A nanobody against Coprothermobacter RecX

The surface this nanobody covered lay near the C-terminal end of the regulatory protein RecX from Coprothermobacter. It was a mostly helical patch, with hydrophobic side chains in the middle and charged ones around the rim. All structures and binding effects described here came from computer prediction, and none was measured at the bench.

Target sequence: MNSCEKFWAEALRRLSRKDYSVEEILSKVSPDCRNFVLERINSYFPDLDERVYQSELRRTVNHGKGPLYLRNRLRERKLSTDEVREVDYEVWLDSLQKAMEKARRKYSDKEKVFQFLLRQGFTYEMVSRFMKEVEM

Starting nanobody: EVQLVESGGGLVQTGGSLRLSCTASGSIRRLFKTGWYRQVPGTQYELVAGIILNLFAKYEDSVKGRFTISRDNAKNTLYLQMNSLKPEDTGMYYCAGTRFSGDEPSWGQGTQVTVSS

The two are predicted to dock like this:
């Protein structure tokens, strides 16, 4: 067994347990074996990054989180953050509604709601614009 | 780019009820603010009721307690339930919506509400 085969075997073991991005797999592979493992990833698992991205997007929206939260999640998953700006703004409005439903149960103070929404990862522009329209 | 079409207007007696509907082309979820305006010919438009997302409704003082705005994203529709109608409620009712990123509202063509004595 060549030494690069060990890295591929370990990659397969990890992928049997959960989805990983391509770079999450490759980060555990010695530099000399990265191309060997990458070629096999592309052959057997051509959609890893897309699956991880879609999972992170769904989770972000379901938990009422904003685009800055998703950017941080994608960095932790060793994915590009470029696609975040291509998410339709209506998705962020769905997420904002969920976040606001939570905030209304916790806070009556407009400033506390503002800070809560920032902590959920909505941009200052989004929160400022939204809160101008809200009468609390 | 979002087109709005109102329905449900008509002639009704004082004390009666009507339910207005406004159906959006495309997705109503693209509209951050949606609402109903009315105009008696020769007068300015007045906001009757507005709602931000599905959360924060506001009402013109003369309709509070009688009218209810609601929004159903799954049905792609904004509603105005009008109860205890008065002759003063007579007018052309318009649905309007504003995208979060846009400044200009999209308007429907209107539906006539006439409340007789």
């Amino acid at each position: 067994m060549n030494s690069c085969e060990k890295f591929w075997a370990e990659a397969l073991r990890r992928l049997s347990r959960k989805d990983y991005s391509v770079e999450e797999i490759l980060s555990k592979v010695s530099p000399d074996c990265r191309n060997f493992v990458l070629e096999r990833i592309n052959s057997y698992f051509p959609d890893l990054d897309e699956r991880v991205y879609q999972s992170e997007l769904r989770r972000t929206v379901n938990h009422g989180k904003g685009p800055l939260y998703l950017r941080n999640r994608l960095r932790e998953r060793k994915l590009s953050t470029d696609e975040v700006r291509e998410v339709d703004y209506e998705v962020w409005l769905d997420s904002l509604q969920k976040a606001m439903e939570k905030a209304r149960r916790k806070y009556s103070d407009k400033e506390k709601v503002f800070q809560f929404l920032l902590r959920q990862g909505f941009t200052y522009e989004m929160v400022s614009r939204f809160m101008k329209e809200v009468e609390m | 780019e979002v087109q709005l079409v109102e329905s449900g207007g008509g002639l009704v007696q004082t004390g009666g009820s009507l339910r207005l509907s406004c159906t959006a082309s495309g997705s109503i979820r693209r509209l951050f603010k949606t609402g109903w305006y009315r105009q008696v010919p020769g007068t300015q438009y007045e906001l009757v009721a507005g709602i931000i997302l599905n959360l924060f409704a506001k009402y013109e003082d003369s309709v509070k307690g009688r009218f209810t705005i609601s929004r159903d994203n799954a049905k792609n529709t904004l509603y105005l339930q009008m109860n205890s109608l008065k002759p003063e409620d007579t007018g052309m009712y318009y649905c309007a919506g504003t995208r979060f990123s846009g400044d200009e509202p999209s308007w429907g063509q209107g539906t006539q509400v006439t409340v007789s004595s």

Residues are numbered sequentially along each chain, without an antibody numbering scheme. In the starting model, CDR1 placed R29, R30 and K33 against acidic target residues, and F32 against target L93, F130 and E133. CDR2 followed the target from Q97 to R104, while F100 of CDR3 lay between target Y89 and F130. Each trial added mutations to the running best and was compared with it.

Trial 1. The mutation I52V, in CDR2, gave a predicted gain. Isoleucine had rested against target E133, and valine, a similarly branched side chain with one carbon fewer, did the same. The contacts therefore did not explain the improvement. V52 was carried forward.

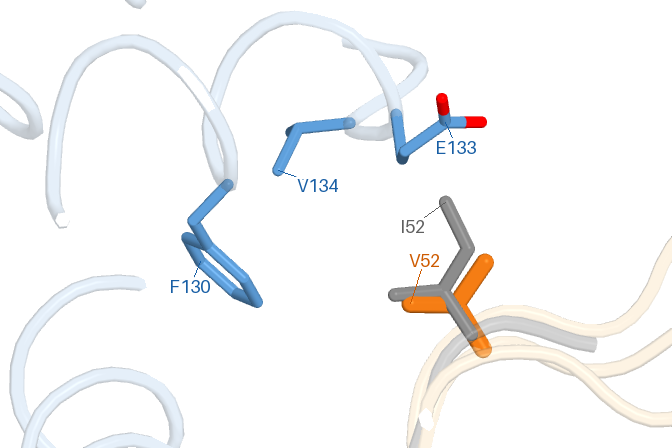
I52V beside target F130, E133 and V134, with the old side chain gray, the new one orange and target residues blue, as in all the close-ups. The close-ups each come from a single predicted structure, whose polar contacts are dashed; the text follows the consensus of the predictions, so the two can differ.

Trial 2. Three CDR3 mutations, T98L, G102S and E104D, together brought a predicted gain. Binder G102 had only grazed target R129, whereas S102 made a backbone hydrogen bond to it. L98 brushed R129, where threonine had made no steady contact, and neither acid at binder position 104 engaged the target. Binder R30 and R99 lost their contacts with target Y89. The new bond may have helped, but no mutation could be credited alone. All three entered the running best.

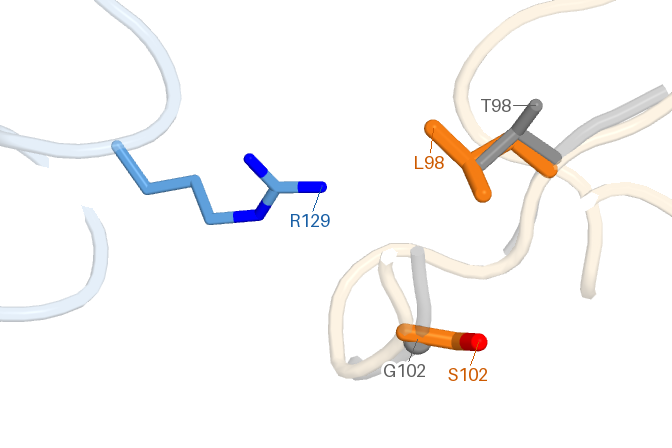
G102S and T98L near target R129.

Trial 3. Combining K33R in CDR1, N54Y in CDR2 and F100Q in CDR3 produced a large predicted loss. The model could no longer place the nanobody reliably, leaving only the old contacts to reason from. Binder K33 had formed a salt bridge with target E133, N54 had hydrogen-bonded to Q97 through backbone, and F100 had nestled against Y89, L93, M126, R129 and F130. Putting a polar amide on that largely hydrophobic surface was a plausible cause, though the other mutations could have contributed. The set was dropped.

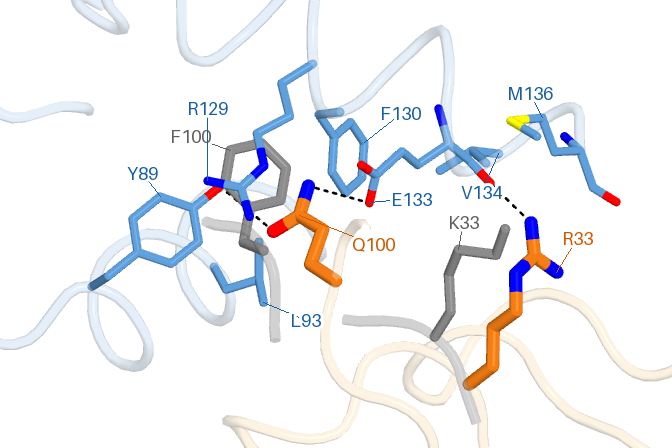
F100Q and K33R with target Y89, L93, R129, F130, E133, V134 and M136.

Trial 4. F32H, L55M and F100L, one in each CDR, led to a large predicted loss. No dependable complex emerged. Binder F32, L55 and F100 had all touched target F130, so a more polar ring, a more flexible chain and a smaller side chain arrived around it at once. That probably loosened the hydrophobic center, although their shares could not be separated. None was kept.

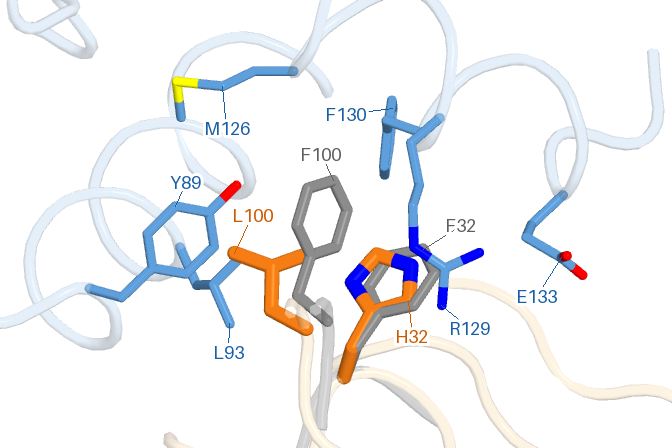
F100L and F32H laid onto the earlier pose, with target Y89, L93, M126, R129, F130 and E133.

Trial 5. With L53D alone, in CDR2, the predicted loss was large. The leucine had lain against target L93, Q97 and F130, and the aspartate variant had no trustworthy pose. Burying a carboxylate means stripping away its water, and in the existing arrangement these neighbors probably offered little in return. L53 stayed.

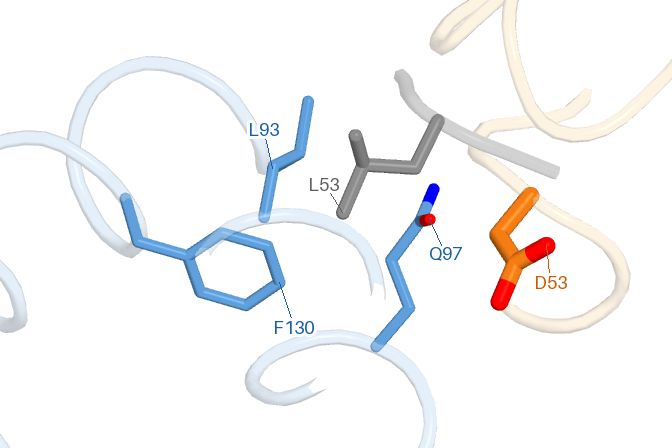
L53D facing target L93, Q97 and F130.

Trial 6. The pair S27D in CDR1 and L55D in CDR2 caused a large predicted loss. Binder S27 had just reached target E90, while L55 had leaned on Q97, M100 and F130 and made a backbone hydrogen bond to R104. The variant could not be docked with confidence. One aspartate may have been repelled by E90, and the other removed hydrophobic surface. Both were discarded.

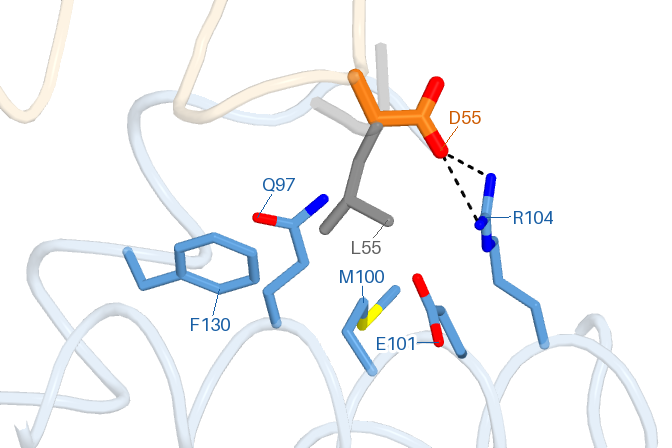
L55D with target Q97, M100, E101, R104 and F130.

Trial 7. A large predicted loss followed L53P in CDR2 with L98I in CDR3. Again the placement was uncertain. Binder L98 had hardly met target R129, so suspicion fell more on position 53, where proline would shorten the reach toward target L93 and F130 and constrain the loop backbone. The pairing left that unproven, and the running best stood.

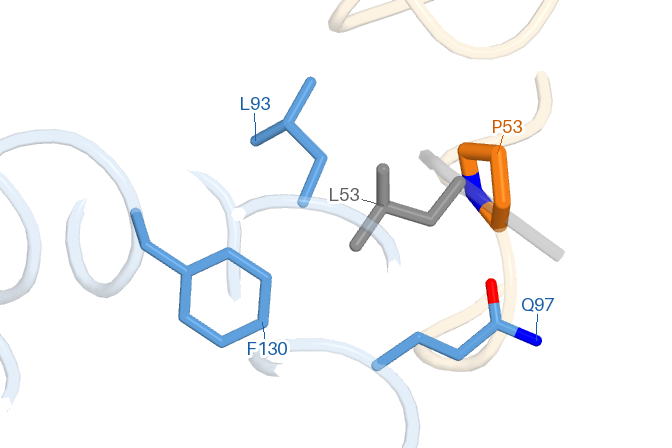
L53P laid onto the earlier pose, with target L93, Q97 and F130.

Trial 8. R29G in CDR1, N54H in CDR2 and R99L in CDR3 left predicted binding about the same. Glycine gave up the salt bridges from binder R29 to target E90 and D94. H54 preserved the contacts with target Q97, and L99 skimmed R129 as arginine had. Meanwhile, binder R30 gained a salt bridge with target D88, and V52 reached F130. The R29 bridges thus seemed dispensable or replaceable, as exposed ion pairs often are. The mutations were not adopted.

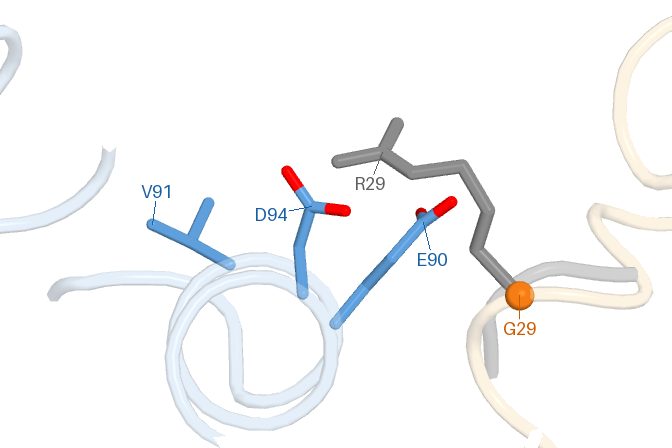
R29G near target E90, V91 and D94.

Trial 9. F56W, in CDR2, made no real difference to predicted binding. Phenylalanine had touched target M100, R104 and V134. Tryptophan kept M100 and V134, left R104, spread onto F130, E133 and E135, and hydrogen-bonded to the E133 backbone. There was evidently room for the larger ring, but a wider footprint did not itself bring a benefit. F56 remained.

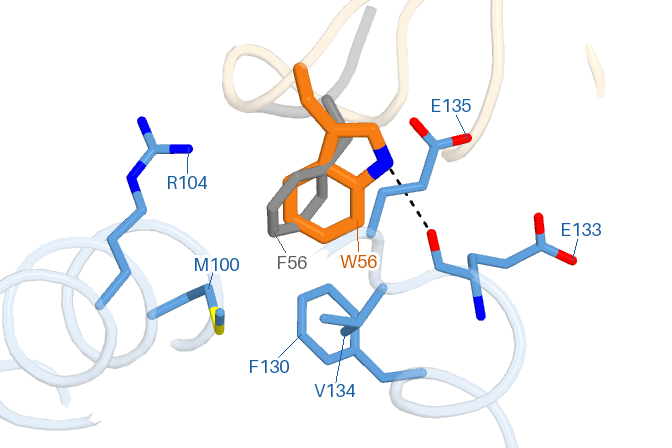
F56W among target M100, R104, F130, E133, V134 and E135.

Trial 10. The CDR2 mutation L55I resulted in a predicted loss. Isoleucine still met target Q97, M100 and R104, but lacked leucine's contact with F130 and the backbone hydrogen bond to R104. Binder V52 picked up F130, apparently without compensating. Since the two side chains are isomers, shape probably mattered here as well as hydrophobicity. Leucine was retained.

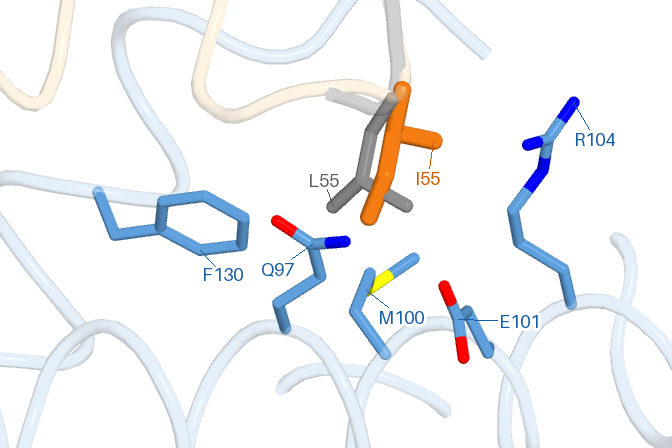
L55I with target Q97, M100, E101, R104 and F130.

Trial 11. Tried alone, F100L in CDR3 gave a predicted loss. Leucine kept the ring's partners, target Y89, L93, M126, R129 and F130, along with the backbone bond to R129. Elsewhere, however, binder N54 and S102 lost their backbone bonds to target Q97 and R129, and L55 left M100. New contacts from binder R30 to target D88 and from V52 to F130 did not make up the difference. The phenyl ring perhaps helped seat the whole interface, and it stayed. This milder setback also suggested that F100L was only part of the problem in trial 4.

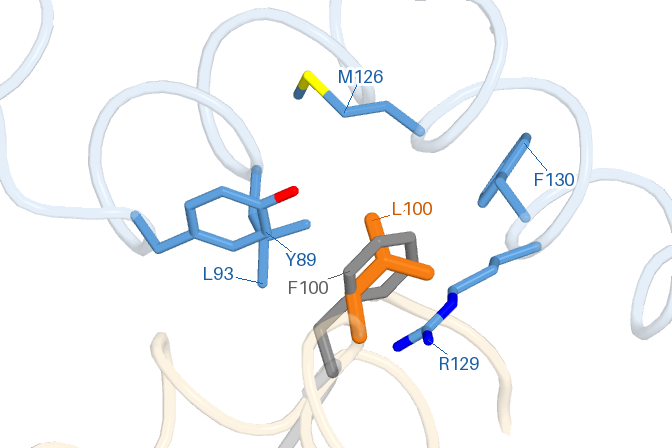
F100L against target Y89, L93, M126, R129 and F130.

Trial 12. Predicted binding was essentially unchanged by S102N in CDR3. Serine's backbone hydrogen bond to target R129 gave way to a glancing contact. That bond therefore looked inessential, which cautioned against crediting it with the gain in trial 2. The running best kept serine.

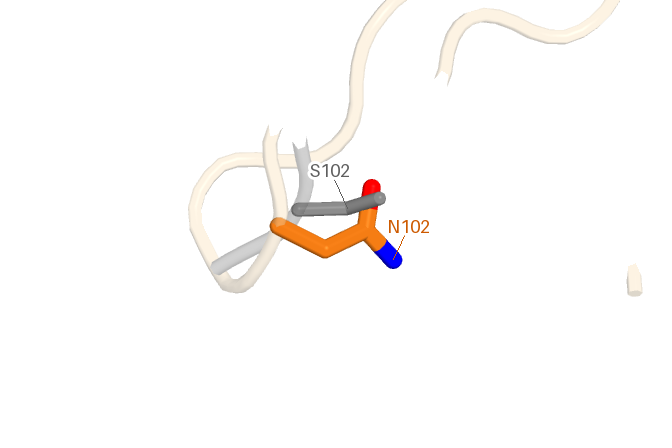
S102N, with no target residue close enough to be drawn.

Trial 13. R29S and F32L in CDR1, joined by L53E in CDR2, brought a large predicted loss. The model settled on no convincing arrangement. Binder R29 had paired with target E90 and D94, but its removal had been tolerated in trial 8. The likelier causes were losing the F32 ring from target F130 and E133, and putting a charge where L53 had met L93 and F130. All three were set aside.

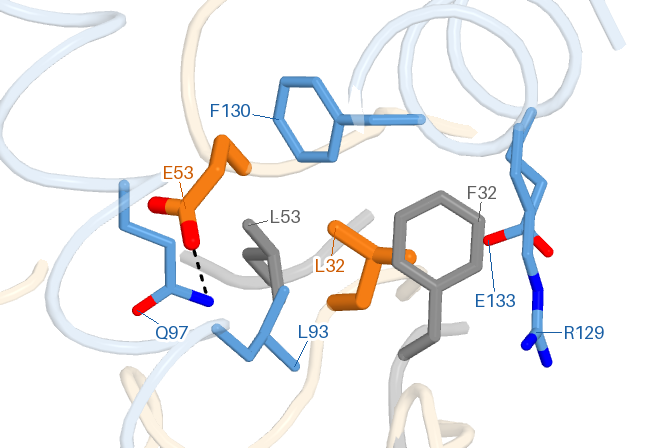
F32L and L53E with target L93, Q97, R129, F130 and E133.

Trial 14. The single CDR2 mutation L53S ended in a large predicted loss. Serine is small and uncharged, yet it too left the complex ill-defined. Charge alone thus seemed insufficient to explain trial 5, and this pose apparently relied on leucine covering target L93, Q97 and F130. The mutation was rejected.

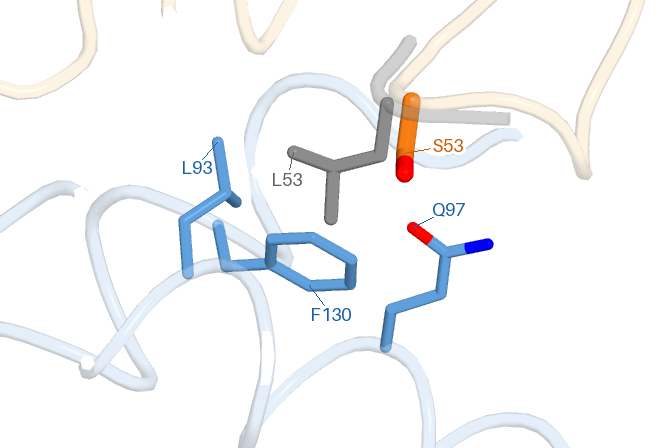
L53S beside target L93, Q97 and F130.

Trial 15. For F32K, in CDR1, the result was a large predicted loss. Phenylalanine had pressed against target F130 and E133. Lysine might in principle have paired with that glutamate, but no reliable pose appeared. Together with the histidine and leucine variants, which carried other mutations, this suggested a need for a broad, nonpolar ring. F32 was kept.

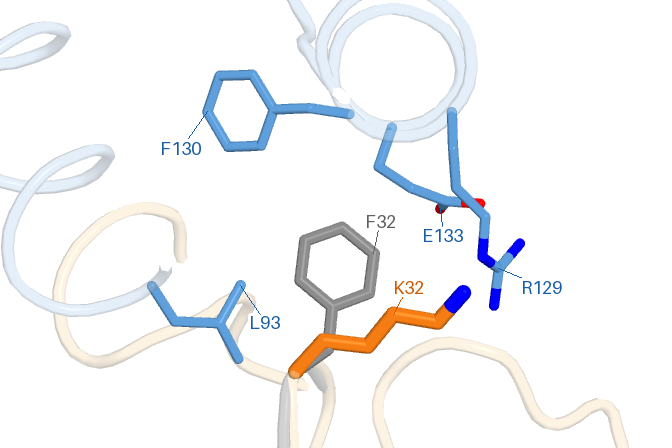
F32K laid onto the earlier pose, with target L93, R129, F130 and E133.

Trial 16. L53D and F56W, now combined in CDR2, yielded a predicted gain. The nanobody shifted on the target. W56 held on to target M100 but exchanged phenylalanine's other partners, R104 and V134, for K110, V113 and M131. D53 only brushed target Q97, away from leucine's old partners L93 and F130. Binder R29 traded its salt bridges for a backbone bond to target Q97, R30 paired with D94, and K33 bonded to the R129 backbone.

Separately, these mutations had given a large predicted loss and no change, so the benefit belonged to the pair. Tryptophan may have anchored a pose in which aspartate escaped burial. Both were carried forward.

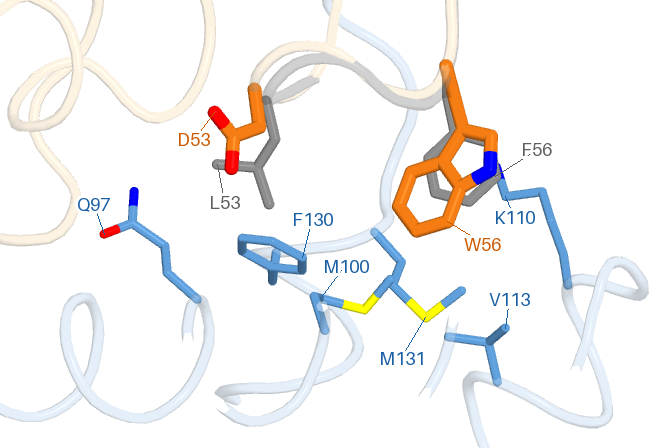
F56W and L53D, with the old binder laid onto the new pose, beside target Q97, M100, K110, V113, F130 and M131.

Trial 17. W56Y in CDR2 with D103K in CDR3 produced a large predicted loss. The binding arrangement became uncertain. Tyrosine offered less surface than tryptophan to target M100, K110, V113 and M131, while lysine put a positive charge where binder D103 had formed a salt bridge with target R129. Either could have been responsible, and neither was kept.

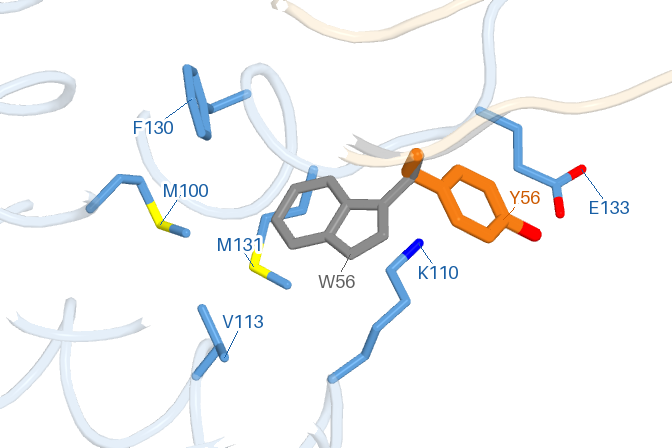
W56Y laid onto the earlier pose, with target M100, K110, V113, F130, M131 and E133.

Trial 18. W56F in CDR2, with F100Y and S102T in CDR3, gave a large predicted loss. No credible pose was found. Losing the tryptophan that had reached target V113 and M131 restored the D53 and F56 combination of trial 5, which may have been enough. Tyrosine also added a hydroxyl where binder F100 had met target Y89, L93, L96, R129 and F130, and threonine added a branch where S102 had bonded to R129. The running best was unchanged.

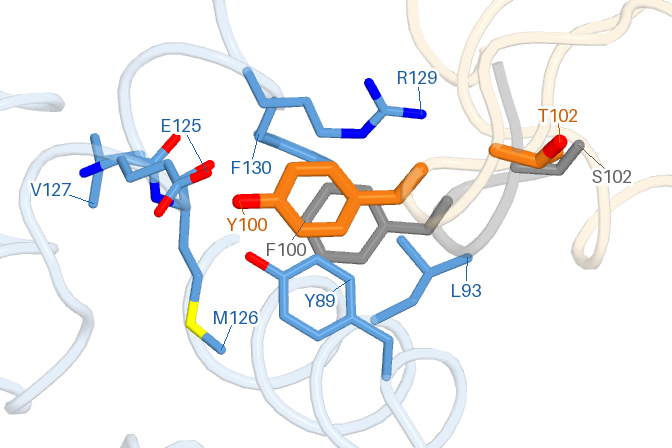
F100Y and S102T laid onto the earlier pose, with target Y89, L93, E125, M126, V127, R129 and F130.

The best design overall came from trial 16 and carried I52V, L53D, F56W, T98L, G102S and E104D. Its predicted gain over the start was large, though the modelled interface was only moderately confident.

Final nanobody: EVQLVESGGGLVQTGGSLRLSCTASGSIRRLFKTGWYRQVPGTQYELVAGIVDNLWAKYEDSVKGRFTISRDNAKNTLYLQMNSLKPEDTGMYYCAGLRFSSDDPSWGQGTQVTVSS

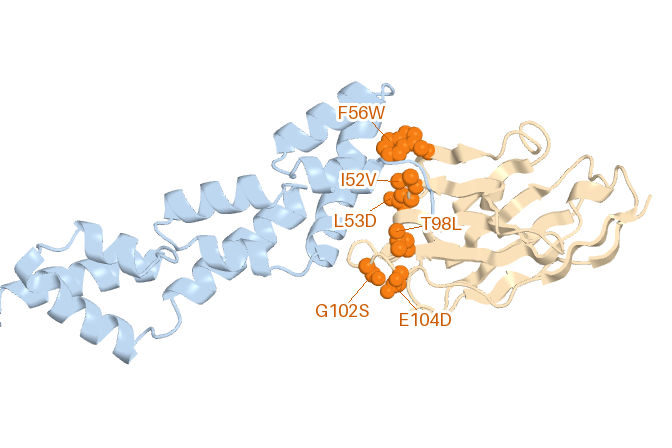
The final complex, with the target pale blue, the binder pale orange and side chains that differ from the start as orange spheres.

What, then, did this target want? Above all, the predictions favored hydrophobic cover around target L93 and F130, supplied by phenylalanines at binder positions 32 and 100. They also favored leucine at binder 55, against target M100. Binder positions 53 and 56 worked as a unit: the original pose called for leucine at 53, whereas the shifted pose accepted aspartate there, with tryptophan at 56 reaching target V113 and M131.

Around that center, the final model matched charges, pairing binder R30 with target E90 and D94, R99 with E90, K58 with E133, and D103 with R129. Binder Y37, A96, L98 and P105 gathered around the target's terminal M136. None of these contacts was tested alone in that pose. The predictions argued against shrinking the central rings or making them polar, against changing the shape of L55, and against a polar residue at 53 without tryptophan at 56.